The starting design is an 82-residue minibinder directed at an HTH deoR-type domain-containing protein from Niabella ginsenosidivorans.

Target sequence: MQKFNFMIRHLFKEERRMIILDELKTKKRVVNKELADFLQVSCNTIRQDIKDLARVNRLTIVHGGALPIEPNSVR

Starting binder sequence: SEEEETALTEEDKELIDRIAELLLQRREQIETKAKSAEEAERGRKEYIDSLKKFFRIIKMKKKERLEALKELAAEVERQLAQ

Computed backbone of the complex, before any changes:
């Protein structure tokens, strides 16, 4: 089990972020605690992932989670 | 308690480690064998779906989980053999 948690954190990092974006696209929002539980990592790990994705404009941070980047709908 | 119903057995842990290893091999295969962007994308989609299954199965109750782990291991093995 320790080997599994280590592998998940370090070996599937890119995949974890792809899953976060896929969940966001499908569900229109994500919640940090639910992602952490689902992906078997700490909430701090999820917060870092979300911060990194926001830094490259792949999502918008909100309280306890994230929303998709929405294109301008109307000017 | 429900926490005891979800506790990992030694057999579960062995399969989880095996599946993690198989998924790493699948990732490497996709990165090194894909001959087109379309083939790589198809492989990555299948791989991400297998990862999602993996995370869901780990949270299942003990009895249901073992059989699901065996099925996922076989599924990833078939992906590798293609």
């Amino acid at each position: 089990m320790q080997k599994f948690n280590f592998m998940i954190r370090h070996l599937f990092k890119e995949e974890r972020r792809m899953i976060i974006l896929d969940e966001l696209k499908t569900k229109k929002r994500v919640v940090n605690k639910e992602l952490a539980d689902f992906l078997q990592v700490s909430c701090n790990t999820i917060r870092q992932d979300i911060k990194d994705l926001a830094r490259v404009n792949r999502l918008t941070i909100v309280h306890g989670g994230a929303l998709p980047i929405e294109p301008n709908s109307v000017r | 308690s429900e926490e005891e119903e979800t506790a990992l057995t030694e057999e579960d842990k062995e399969l989880i480690d095996r599946i993690a290893e198989l998924l790493l091999q699948r990732r490497e295969q996709i990165e090194t064998k894909a001959k087109s962007a379309e083939e790589a994308e198809r492989g990555r989609k299948e791989y991400i779906d297998s990862l999602k299954k993996f995370f869901r199965i780990i949270k299942m109750k003990k009895k249901e989980r073992l059989e699901a782990l065996k099925e996922l291991a076989a599924e990833v093995e078939r992906q590798l053999a293609q």

All structures are computed, and the effect of each substitution is inferred from those predictions rather than measured.

The binder engages through its second and third helices. I16, A20, L24, F54 and I58 cover target F4 and M7, while F55 lies against target I8, I19, F38 and L39. Salt bridges accompany this hydrophobic surface: R27 pairs with target E15, R44 with target E14, K52 with target D22 and E23, and K59 with target D37. Each mutant is compared with its parent, the best design up to that point.

## Mutant 1: R44Y, I48M

Predicted binding after R44Y and I48M is much stronger. In helix 3, Y44 gives up the salt bridge to target E14 and only grazes target F12. M48 keeps isoleucine's contacts with target E15 and M18, and K59 gains a salt bridge to target E23. Flexible methionine may fit better than branched isoleucine, but neither substitution is tested alone. This mutant becomes the parent.

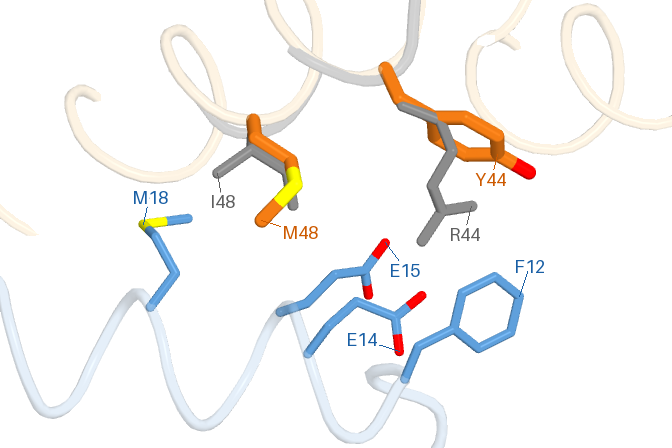
I48M and R44Y near target F12, E14, E15 and M18, with old side chains gray, new ones orange and target residues blue. The close-ups each come from a single predicted structure, whose polar contacts are dashed; the description keeps to bonds found in a majority of the models.

## Mutant 2: L8Y, K52D

With L8Y and K52D swapped in, the design ends up a weaker predicted binder. Loop residue Y8 meets target M1 more fully than leucine does. In helix 3, D52 still touches target M18 but places a carboxylate beside target D22, and repulsion plausibly outweighs the added packing.

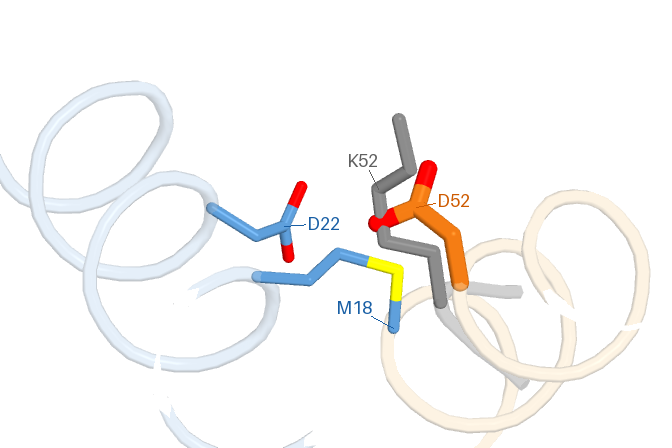
K52D beside target M18 and D22.

## Mutant 3: K13F, E21K

Of the parent and the K13F/E21K mutant, the parent is predicted to bind far better. F13 retains contact with target M1, but K21 loses target K3, possibly through charge repulsion. The binder shifts, drawing I16 and D17 away from target M1.

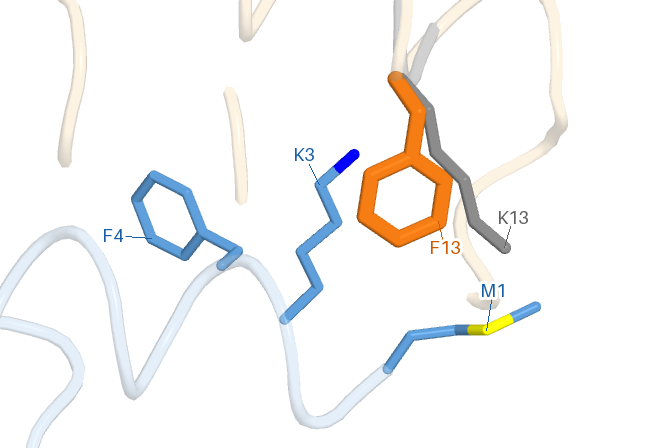
K13F with target M1, K3 and F4.

## Mutant 4: D17S, M48K

For D17S with M48K, the direction of predicted binding is sharply downward. In the parent, D17 hydrogen-bonds to the target backbone from M1 through F4, and M48 rests against target E15 and M18. The mutant cannot be placed reliably. Serine may be too short for those bonds, and lysine may suit the packing site poorly.

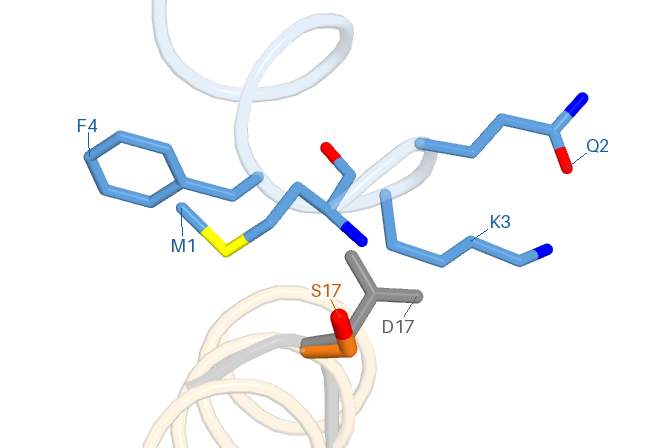
D17S overlaid on the parent's pose, with target M1 through F4.

## Mutant 5: A20M, R27L

Once A20M and R27L enter helix 2, the modelled interaction weakens greatly, leaving no dependable pose. A20 sits against target K3, F4 and M7, where methionine may not fit. Leucine cannot reproduce the salt bridge from R27 to target E15, and probably also forfeits its hydrogen bond to the target H10 backbone.

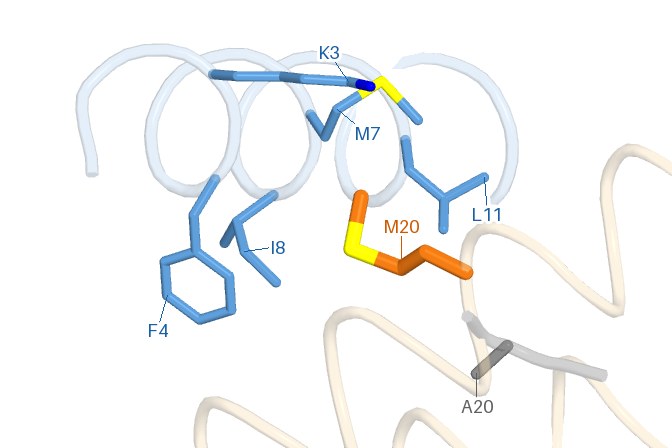
A20M among target K3, F4, M7, I8 and L11.

## Mutant 6: R27Y, R56H

Computed binding after R27Y and R56H is much weaker, and the binder's placement is uncertain. The parent's arginines pair with target E15 and D22, respectively. Tyrosine and mostly neutral histidine are probably poor replacements opposite these acids.

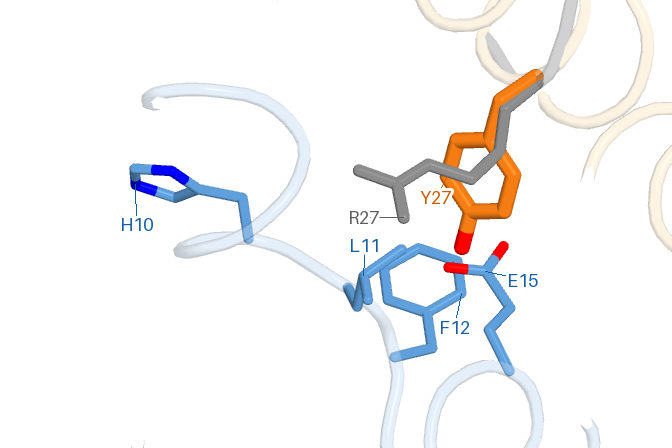
R27Y overlaid on the parent's pose, with target H10, L11, F12 and E15.

## Mutant 7: K52Y, K59R

Swapping in K52Y and K59R yields a weaker predicted binder. Y52 keeps contact with target M18 and D22. R59, like lysine, bridges to target E23 and touches target F38 while lying near positively charged target K27. The unchanged contacts do not explain the decline, although losing a positive charge near target D22 may contribute.

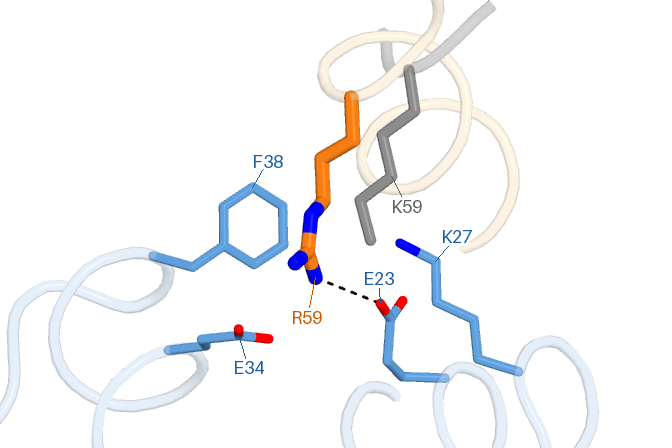
K59R with target E23, K27, E34 and F38.

## Mutant 8: L24V, R27L

Between the parent and the L24V/R27L mutant, the predictions strongly favor the parent. No reliable arrangement emerges for the mutant. Valine may fall short of target F6 and M7, which L24 reaches, and L27 again removes a charged partner of target E15.

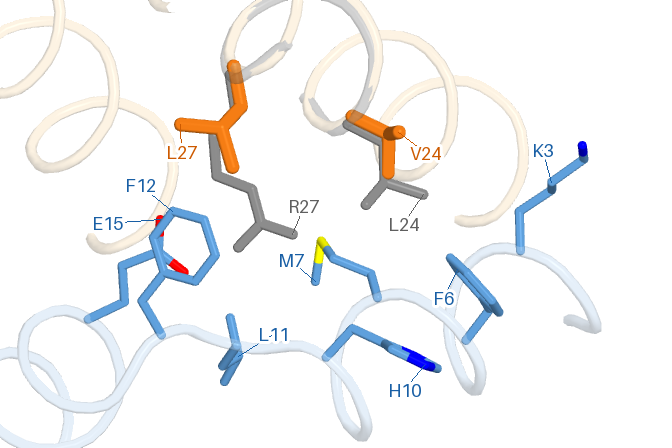
L24V and R27L overlaid on the parent's pose, near target F6, M7, H10, F12 and E15.

## Mutant 9: D17Y, E21Y

D17Y and E21Y send expected affinity steeply downward. Y17 trades the backbone hydrogen bonds at the target's N-terminus for packing against target M7, and Y21 loses target K3. Helix 2 moves toward target F12, consistent with the loss of an anchor.

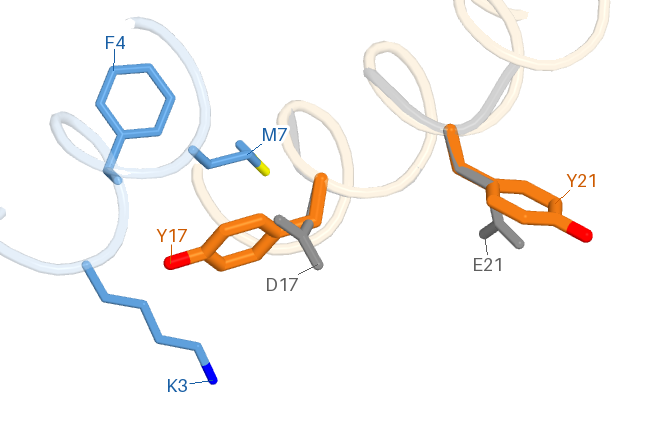
D17Y and E21Y with target K3, F4 and M7.

## Mutant 10: D17Q, K52Y

Once D17Q and K52Y are introduced, the predicted interaction weakens. Q17 preserves the backbone hydrogen bonds to target M1 through F4, and Y52 adds a hydrogen bond to target D22, so the contacts offer no clear cause. Both substitutions remove a charge, and aspartate may better complement the positive end of the target's first helix.

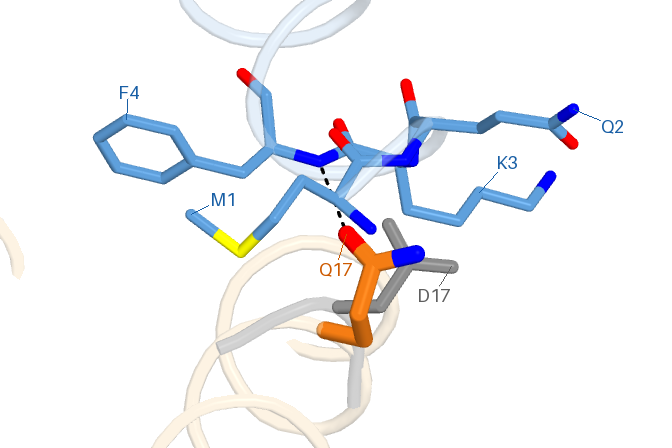
D17Q beside target M1, Q2, K3 and F4.

## Mutant 11: D17Y, E21D

Binding after D17Y and E21D is predicted to be far weaker. Y17 lies against target F4 and M7 without the backbone hydrogen bonds, the shorter D21 loses target K3, and the binder is displaced. Retaining an acid at position 21 thus does not rescue a design carrying Y17.

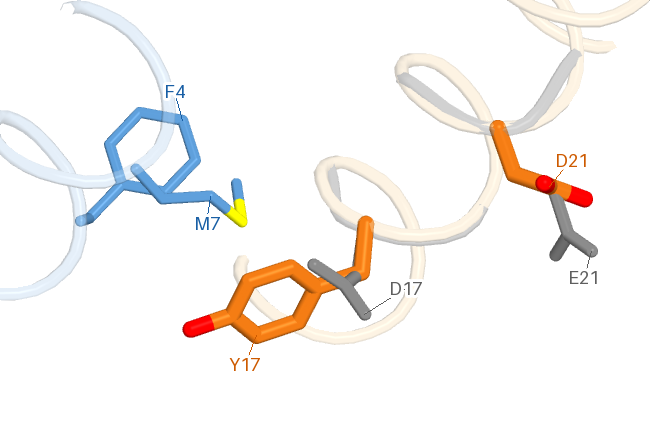
D17Y and E21D with target F4 and M7.

## Mutant 12: L8I, K13F

With L8I and K13F in place, the design ends up a much weaker predicted binder. I8 gains packing against target M1, but F13 leaves that residue and only brushes target F4. As in mutant 3, the binder shifts and I16 and D17 lose target M1, suggesting that the shared phenylalanine unsettles this end of the interface.

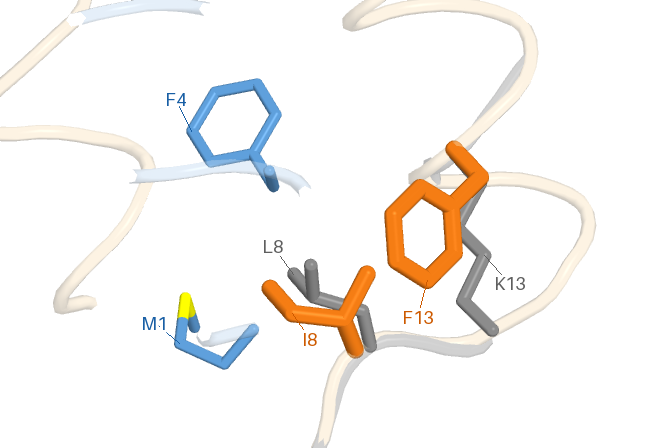
K13F and L8I near target M1 and F4.

## Mutant 13: E31A, M48R

Of the parent and the E31A/M48R mutant, the better modelled binder is the parent, by a wide margin. A31 loses glutamate's contact with target F12. R48 leaves target E15, lies against target M18 and I19, and bridges to target D22, while Y47 loses its hydrogen bond to target E15. The new salt bridge apparently cannot offset these losses.

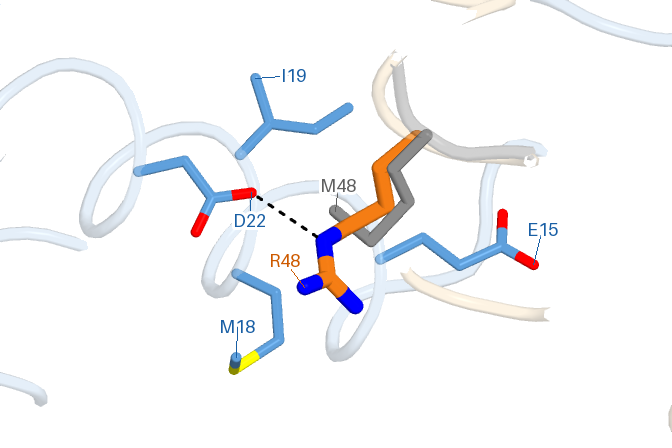
M48R among target E15, M18, I19 and D22.

## Mutant 14: A20E, L51I

The computed direction of binding for A20E with L51I is strongly downward, and no trustworthy pose results. Glutamate adds bulk and charge where alanine fits against target K3, F4 and M7. Isoleucine's branching may disturb the fit of position 51 among target M7, L11, E15, M18 and I19.

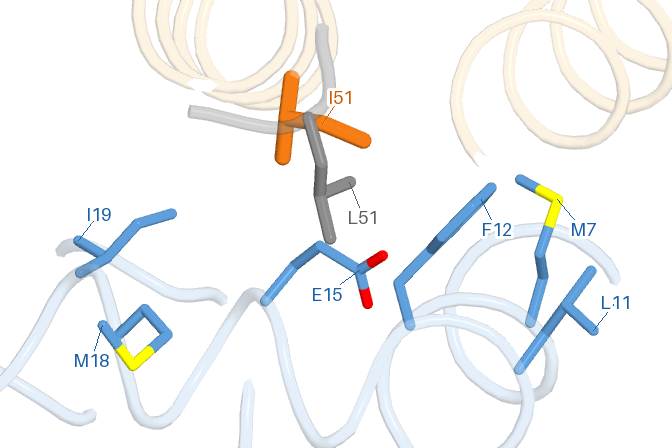
L51I among target M7, L11, F12, E15, M18 and I19.

## Mutant 15: E21I, R27Y

Once E21I and R27Y are introduced, the predicted interaction weakens severely, and its geometry is unresolved. Isoleucine removes the acid beside target K3, and tyrosine removes the positive charge facing target E15. Every mutant lacking R27 fares far worse, although each carries a second substitution.

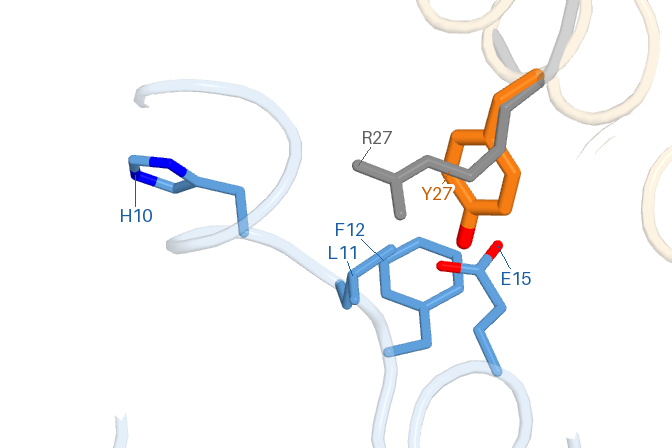
R27Y superposed on the parent's pose, beside target H10, L11, F12 and E15.

## Mutant 16: A34T, Y44K

Predicted binding after A34T and Y44K is stronger. Loop position 34 makes no persistent target contact before or after. K44 exchanges tyrosine's marginal contact with target F12 for a salt bridge to target E14, restoring the pairing that R44 makes in the starting design. This is a plausible source of the gain, though it is not isolated. This mutant becomes the parent.

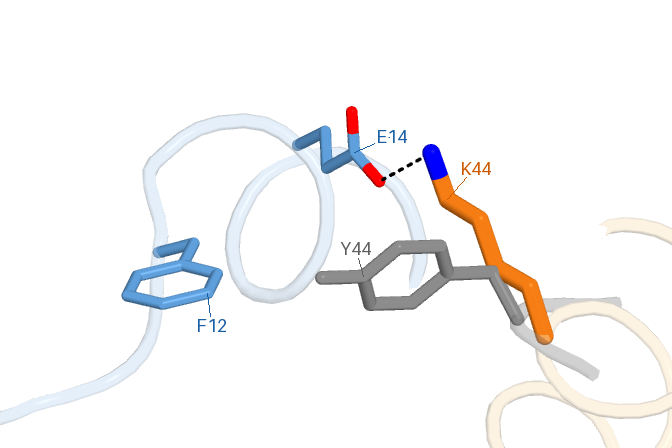
Y44K with target F12 and E14.

## Mutant 17: I16L, F54L

With I16L and F54L swapped in, the design is expected to bind about as well as the parent. L16 still contacts target M1 and F4, and L54 still contacts target F4 and M7, although F55 loses target F4. Leucine appears to supply adequate hydrophobic cover at both sites. The parent is retained.

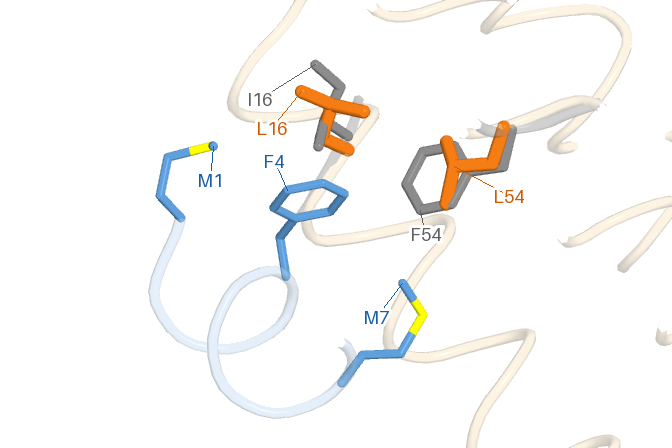
I16L and F54L with target M1, F4 and M7.

## Final design and target preferences

The best design is mutant 16, which carries A34T, R44K and I48M relative to the start and is predicted to bind far more strongly.

Final binder sequence: SEEEETALTEEDKELIDRIAELLLQRREQIETKTKSAEEAERGKKEYMDSLKKFFRIIKMKKKERLEALKELAAEVERQLAQ

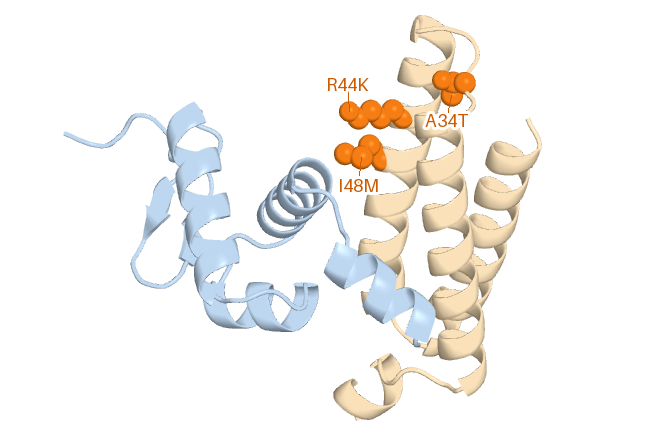
The final complex, with the target pale blue, the binder pale orange and side chains that differ from the start shown as orange spheres.

Because the substitutions come in pairs, preferences at single positions remain inferences. On binder helix 2, the predictions favor aspartate at 17 to engage the target's N-terminal backbone, and arginine at 27 to reach target H10, F12 and E15. They also favor keeping K13, a small A20, E21 and L24.

On helix 3, they favor hydrophobic M48, L51 and F55 over the surface formed by target M7, M18, I19 and F38. Positive side chains at 44, 52, 56 and 59 complement target E14, D22 and E23. Around target F4, leucine is tolerated at binder positions 16 and 54.

The predictions disfavor designs with aromatic residues at 13 or 17, larger residues at 20, leucine or tyrosine at 27, a positive charge at 48, or aspartate or tyrosine at 52.